# Nanobody variants against a Corynebacterium RusA superfamily protein

The target is a crossover junction endodeoxyribonuclease RusA superfamily protein from Corynebacterium.

Target sequence: MTTWTMPLSYDKPPLTLNSRMHWAAKAKTVAAIRHEAATRARSMGIGAQDYITVQLHYRPRDRRIRDRSNLLGTQKPLLDGLVDAGVVPDDDDRYVDEHMPKIHPPSPEGPALWLTITIGDTP

Starting nanobody, numbered sequentially along the chain: QWQLVESGGGLVQAGGSLRLSCTASGFTVSKNLTGWYRQTAGNEREWVAFITSSGGKVYADSVKGRFTISRDNAKNTVYLQMNSLKPEDTAVYYCAAFHDYIYDMSWGQGTPVTVSS

All structures and binding effects here are computed rather than measured, and may be mistaken.

## 1. D100S

Problem: What does D100S, in the binder's CDR3, do to the starting design?

Solution: It ranks better and becomes the running best. Asp100 only grazes the target's Ser9 and Arg40, and Ser100 makes no lasting contact. The carboxylate appears dispensable, but the contacts do not explain the gain.

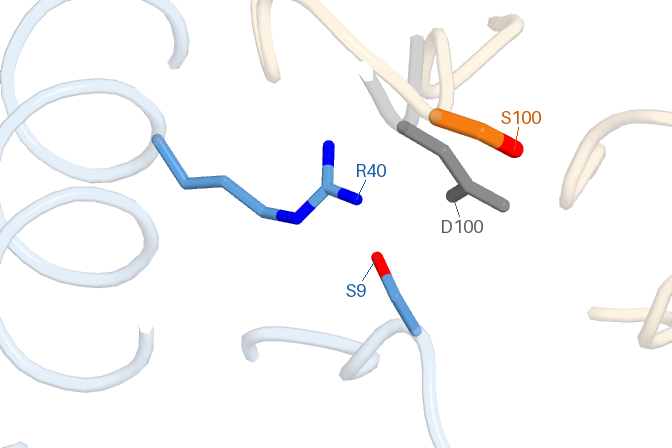
D100S with the old side chain gray, the new one orange, and target residues Ser9 and Arg40 blue. The close-ups each come from a single predicted structure, whose polar contacts are dashed; the text goes by what most predictions agree on, which may be fewer bonds.

## 2. N32Y

Problem: How does N32Y, adding an aromatic ring to CDR1, fare?

Solution: This mutant ranks far lower and is dropped. Asn32 has no stable contact with the target, yet with tyrosine the binder cannot be placed reliably. The bulky ring may disturb the loop's shape.

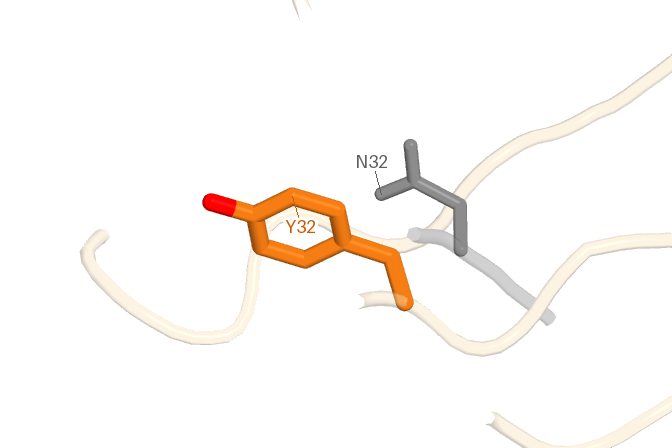
N32Y, with no target residue near enough to draw.

## 3. D104T

Problem: D104T replaces a CDR3 acid with threonine. What follows?

Solution: The change is predicted to be strongly beneficial and is carried forward. Asp104 hydrogen-bonds to the target's Ser43, whereas Thr104 merely brushes Thr39 and Ser43. Contacts alone do not explain this; perhaps the bond never repaid the cost of stripping water from a charge.

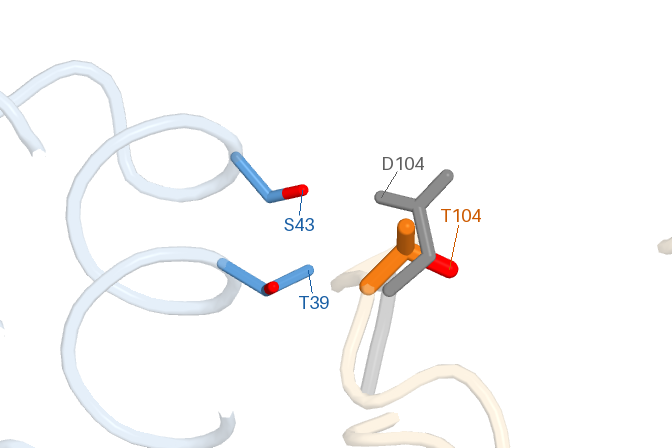
D104T beside target residues Thr39 and Ser43.

## 4. S54D

Problem: What happens when S54D puts a carboxylate in CDR2?

Solution: It ranks far worse, so serine stays. Ser54 hydrogen-bonds to the target's Asp11, while the mutant has no dependable pose. Aspartate would swap a hydrogen-bond donor for a negative charge facing another, making repulsion a likely cause.

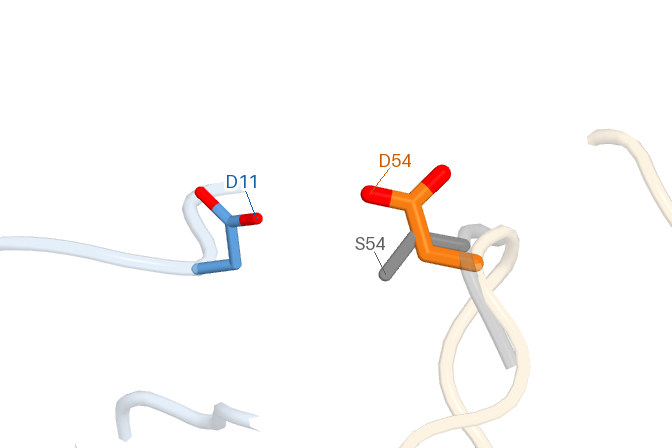
S54D beside the target's Asp11.

## 5. Y59V

Problem: Where does Y59V, which shrinks a CDR2 side chain, rank?

Solution: It ranks lower than the running best and is not kept. The binder's Tyr59 lightly touches the target's Glu109, and Val59 has no persistent contact. So small a loss explains little, though the ring might also support the binder's own structure.

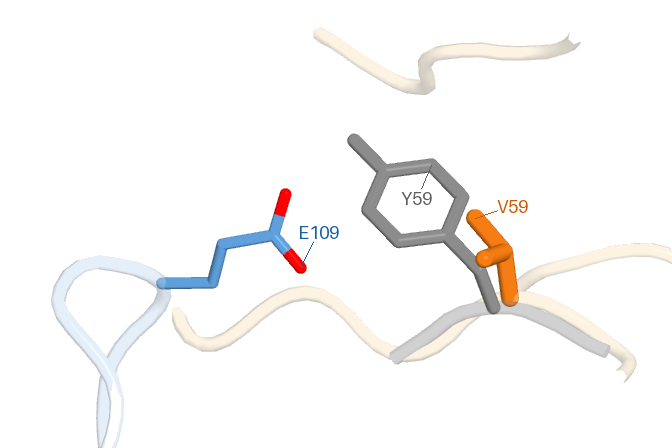
Y59V with the target's Glu109.

## 6. F98S

Problem: How does F98S, trading a CDR3 ring for a hydroxyl, compare?

Solution: It is predicted to be deleterious, and Phe98 remains. The ring rests against the target's Pro7, Arg40 and Met44, whereas serine offers a hydrogen bond to Arg40. The binder's Phe50 and Met105 also lose the target's Ala112 and Met44, respectively. The polar bond seems a poor substitute for broad nonpolar packing.

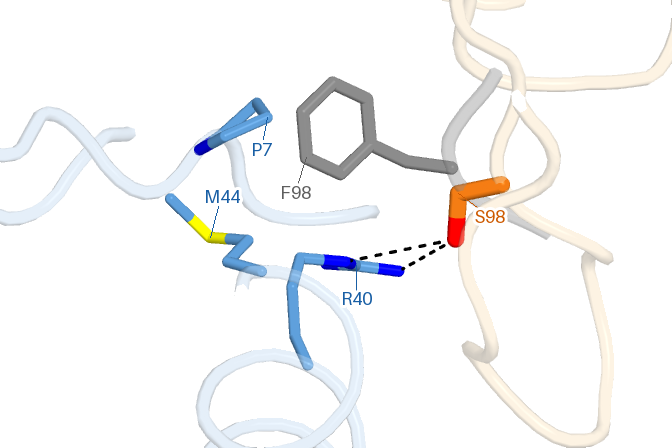
F98S among target residues Pro7, Arg40 and Met44.

## 7. H99T

Problem: What is the effect of H99T, next along CDR3?

Solution: The mutant ranks far worse and is set aside. Histidine and threonine both just skim the target's Arg40, so the contacts leave the drop unexplained.

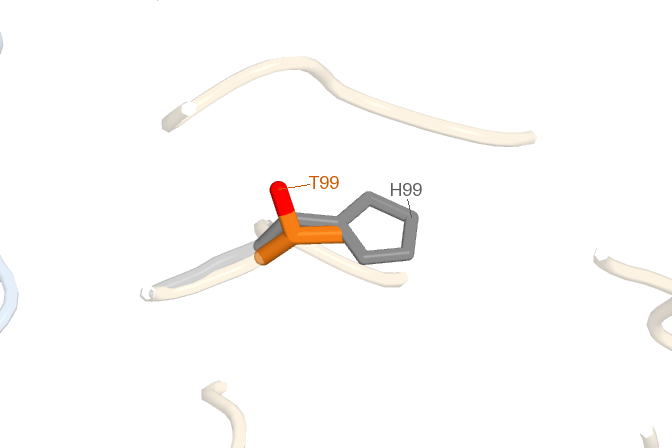
H99T, with no target residue within drawing range.

## 8. F98Q

Problem: What does the longer polar side chain of F98Q do in CDR3?

Solution: It ranks far lower, leaving the running best unchanged. Gln98 lies against the target's Arg40 and hydrogen-bonds to it, but gives up the ring's contacts with Pro7 and Met44. Elsewhere, the binder's Tyr37 loses its bond to the target's Thr5 backbone, while binder Lys57 and Met105 stop packing against target Glu109 and Met44, respectively. Again, polarity apparently cannot replace the ring.

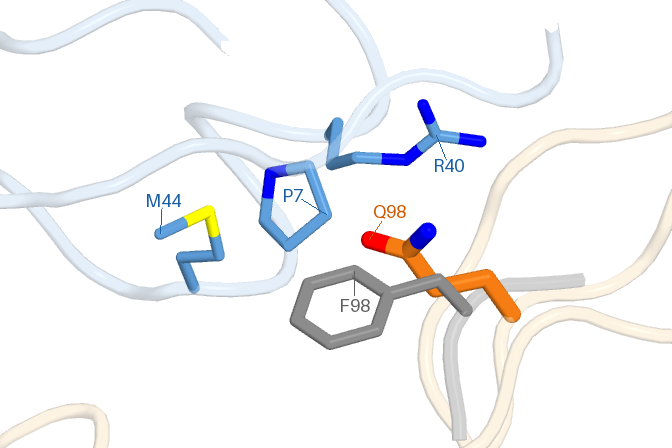
F98Q with target residues Pro7, Arg40 and Met44.

## 9. L33E

Problem: L33E makes a hydrophobic CDR1 position acidic. How does it rank?

Solution: It ranks higher and becomes the running best. Glu33 keeps leucine's packing against the target's Pro7 and adds a salt bridge to Arg40, which plausibly supplies the gain.

The binder's CDR3 contacts also shift: Phe98 leaves the target's Pro7 and Met44 for Glu36 and Thr39, and Tyr103 reaches the target's Ala32. The bond from binder Tyr37 to the target's Thr5 backbone is lost.

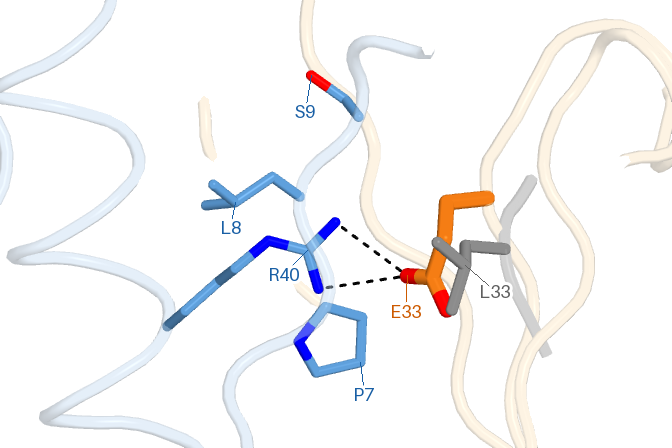
L33E with target residues Pro7, Leu8, Ser9 and Arg40.

## 10. K57T

Problem: What comes of K57T in CDR2?

Solution: The change is predicted to be strongly deleterious and is discarded. Lys57 uses its backbone to hydrogen-bond with the target's Arg59 and the backbone of Glu109. The mutant's placement is uncertain. Threonine has the same backbone groups, but its branched side chain may alter the geometry those bonds need.

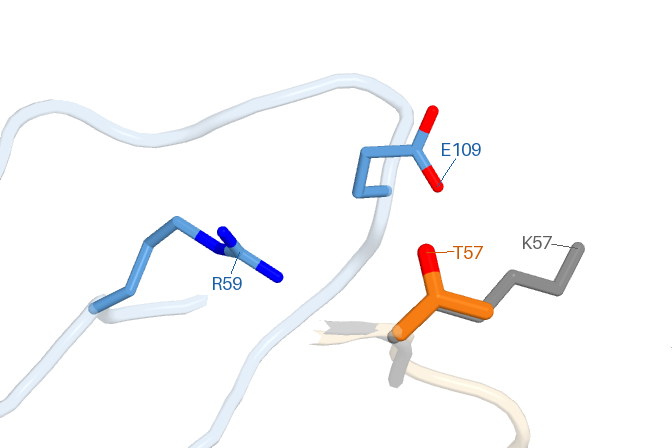
K57T overlaid on the running best's pose, with target residues Arg59 and Glu109.

## 11. T52L

Problem: How does T52L, a larger and more hydrophobic choice in CDR2, perform?

Solution: It ranks far worse, so Thr52 is retained. Both residues touch the target's Ala112, but with leucine the binder's Phe50 loses target Ala112 and Trp114, and its Glu44 loses target Trp4. New contacts with the target's Thr5, Pro7 and Asp11 do not appear to compensate. The extra bulk may pry Phe50 from its seat.

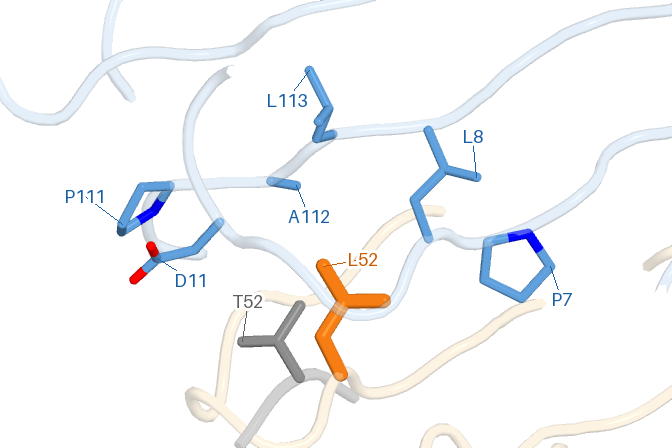
T52L with target residues including Pro7, Asp11 and Ala112.

## 12. F50Y

Problem: F50Y adds a hydroxyl to a CDR2 ring. What results?

Solution: This mutant ranks far lower and is not adopted. Phe50 nestles among the target's Pro7, Ala112 and Trp114, while the tyrosine version yields no trustworthy arrangement. That largely nonpolar patch may offer a hydroxyl neither room nor a partner.

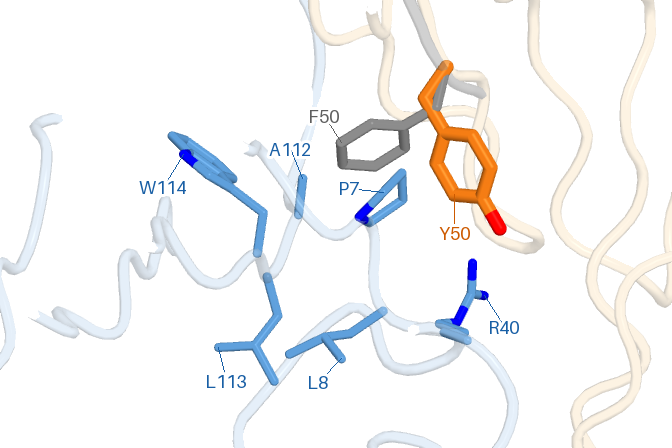
F50Y overlaid on the running best's pose, with target residues including Pro7, Ala112 and Trp114.

## 13. G56T

Problem: What if G56T gives a CDR2 glycine a side chain?

Solution: The predicted effect is strongly deleterious, and glycine stays. Gly56 makes glancing contact with the target's loop at Glu109, Gly110 and Pro111, and the mutant cannot be positioned with confidence. Threonine could crowd that loop or resist a backbone turn that glycine allows.

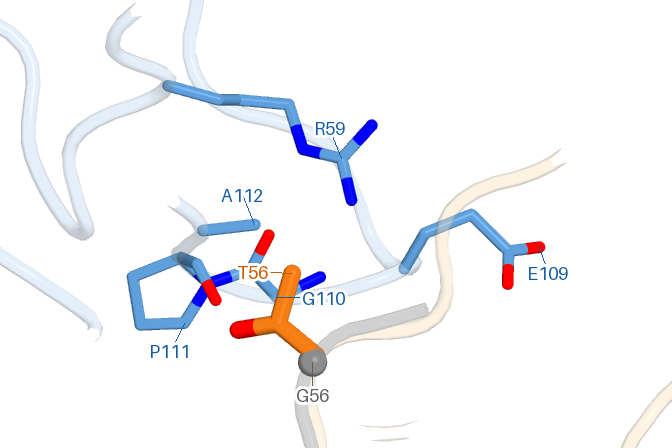
G56T overlaid on the running best's pose, with target residues including Glu109, Gly110 and Pro111.

## 14. F98H

Problem: How does the polar ring of F98H compare in CDR3?

Solution: It ranks far worse, and Phe98 is kept. In the running best, phenylalanine contacts the target's Ser9, Glu36, Thr39 and Arg40; histidine sits against Pro7 and Met44 instead. The binder's His99 gains a backbone bond to target Arg40, but its Glu44, Phe50 and Tyr103 lose target Trp4, Ala112 and Ala32, respectively. Taken with serine and glutamine, this suggests that hydrophobicity matters here, beyond simply having a ring.

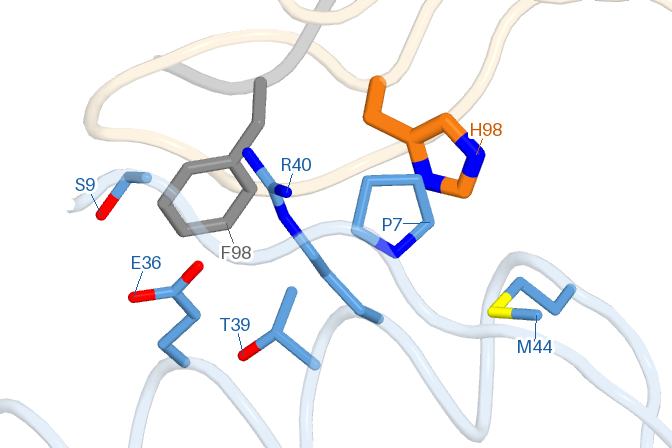
F98H with target residues Pro7, Ser9, Glu36, Thr39, Arg40 and Met44.

## 15. M105D

Problem: Where does M105D, placing an acid late in CDR3, rank?

Solution: It ranks far lower, so methionine remains. Met105 lies along the target's Arg40 and Ser43. Asp105 touches and hydrogen-bonds to Ser43 but loses Arg40. The binder's Phe98 and Tyr103 shed helix contacts, and its Glu33 comes near the target's like-charged Glu36. Lost packing and repulsion may both contribute.

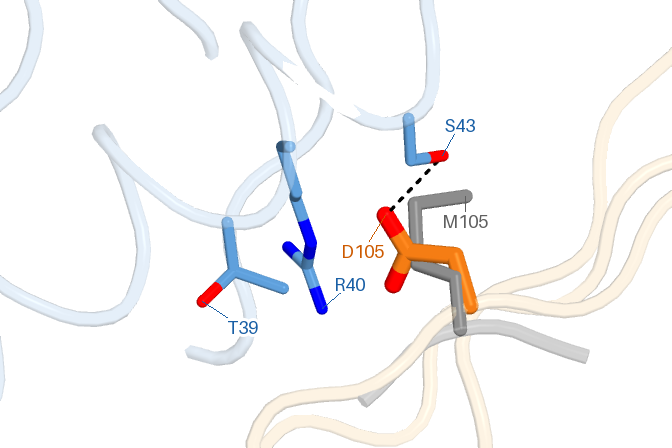
M105D beside target residues Thr39, Arg40 and Ser43.

## 16. V58T

Problem: V58T swaps a methyl for a hydroxyl in CDR2. What is the outcome?

Solution: It is predicted to be strongly deleterious and is left out. Val58 presses against the target's Trp114, and no reliable pose emerges for the mutant. Since the two side chains are similar in shape, added polarity against the indole ring is a likely cause.

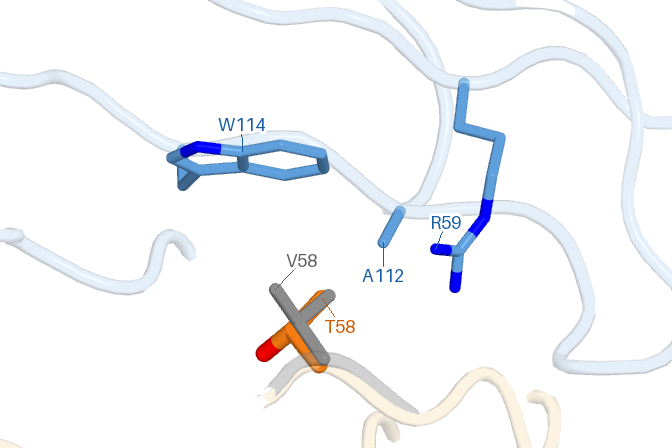
V58T overlaid on the running best's pose, with target residues Arg59, Ala112 and Trp114.

## What the target wants from a binder

The best design overall is L33E+D100S+D104T, which ranks far better than the start and has a confidently predicted interface.

Final sequence: QWQLVESGGGLVQAGGSLRLSCTASGFTVSKNETGWYRQTAGNEREWVAFITSSGGKVYADSVKGRFTISRDNAKNTVYLQMNSLKPEDTAVYYCAAFHSYIYTMSWGQGTPVTVSS

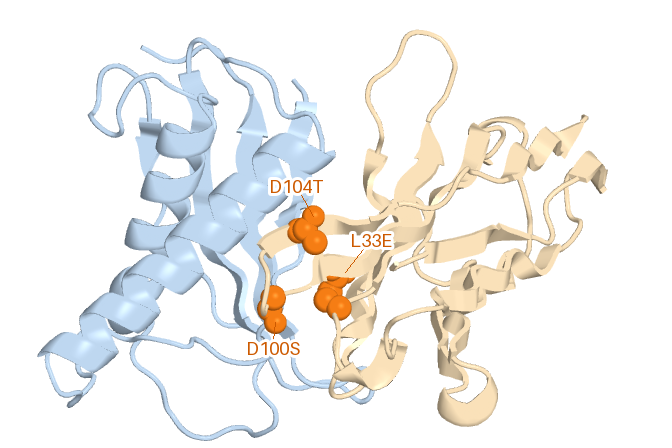
The final complex, with the target pale blue, the binder pale orange and side chains differing from the start as orange spheres.

Against the target's Pro7, Ala112 and Trp114, the predictions favor nonpolar binder residues Phe50 and Val58 alongside a compact Thr52. By the neighboring target loops, they favor Ser54 as a hydrogen-bond partner for target Asp11, glycine at 56, and Lys57 with its backbone bonds.

Around the target's helix residue Arg40, they favor an acid at binder position 33, a hydrophobic ring at 98 and a long nonpolar chain at 105. Small neutral residues rank above aspartate at 100 and 104.

The predictions argue against added polarity at binder positions 50, 58 and 98, acids at 54 and 105, and extra bulk at 32, 52 and 56. They also favor keeping the binder's Tyr59 and His99, a reminder that a residue with little target contact can still matter.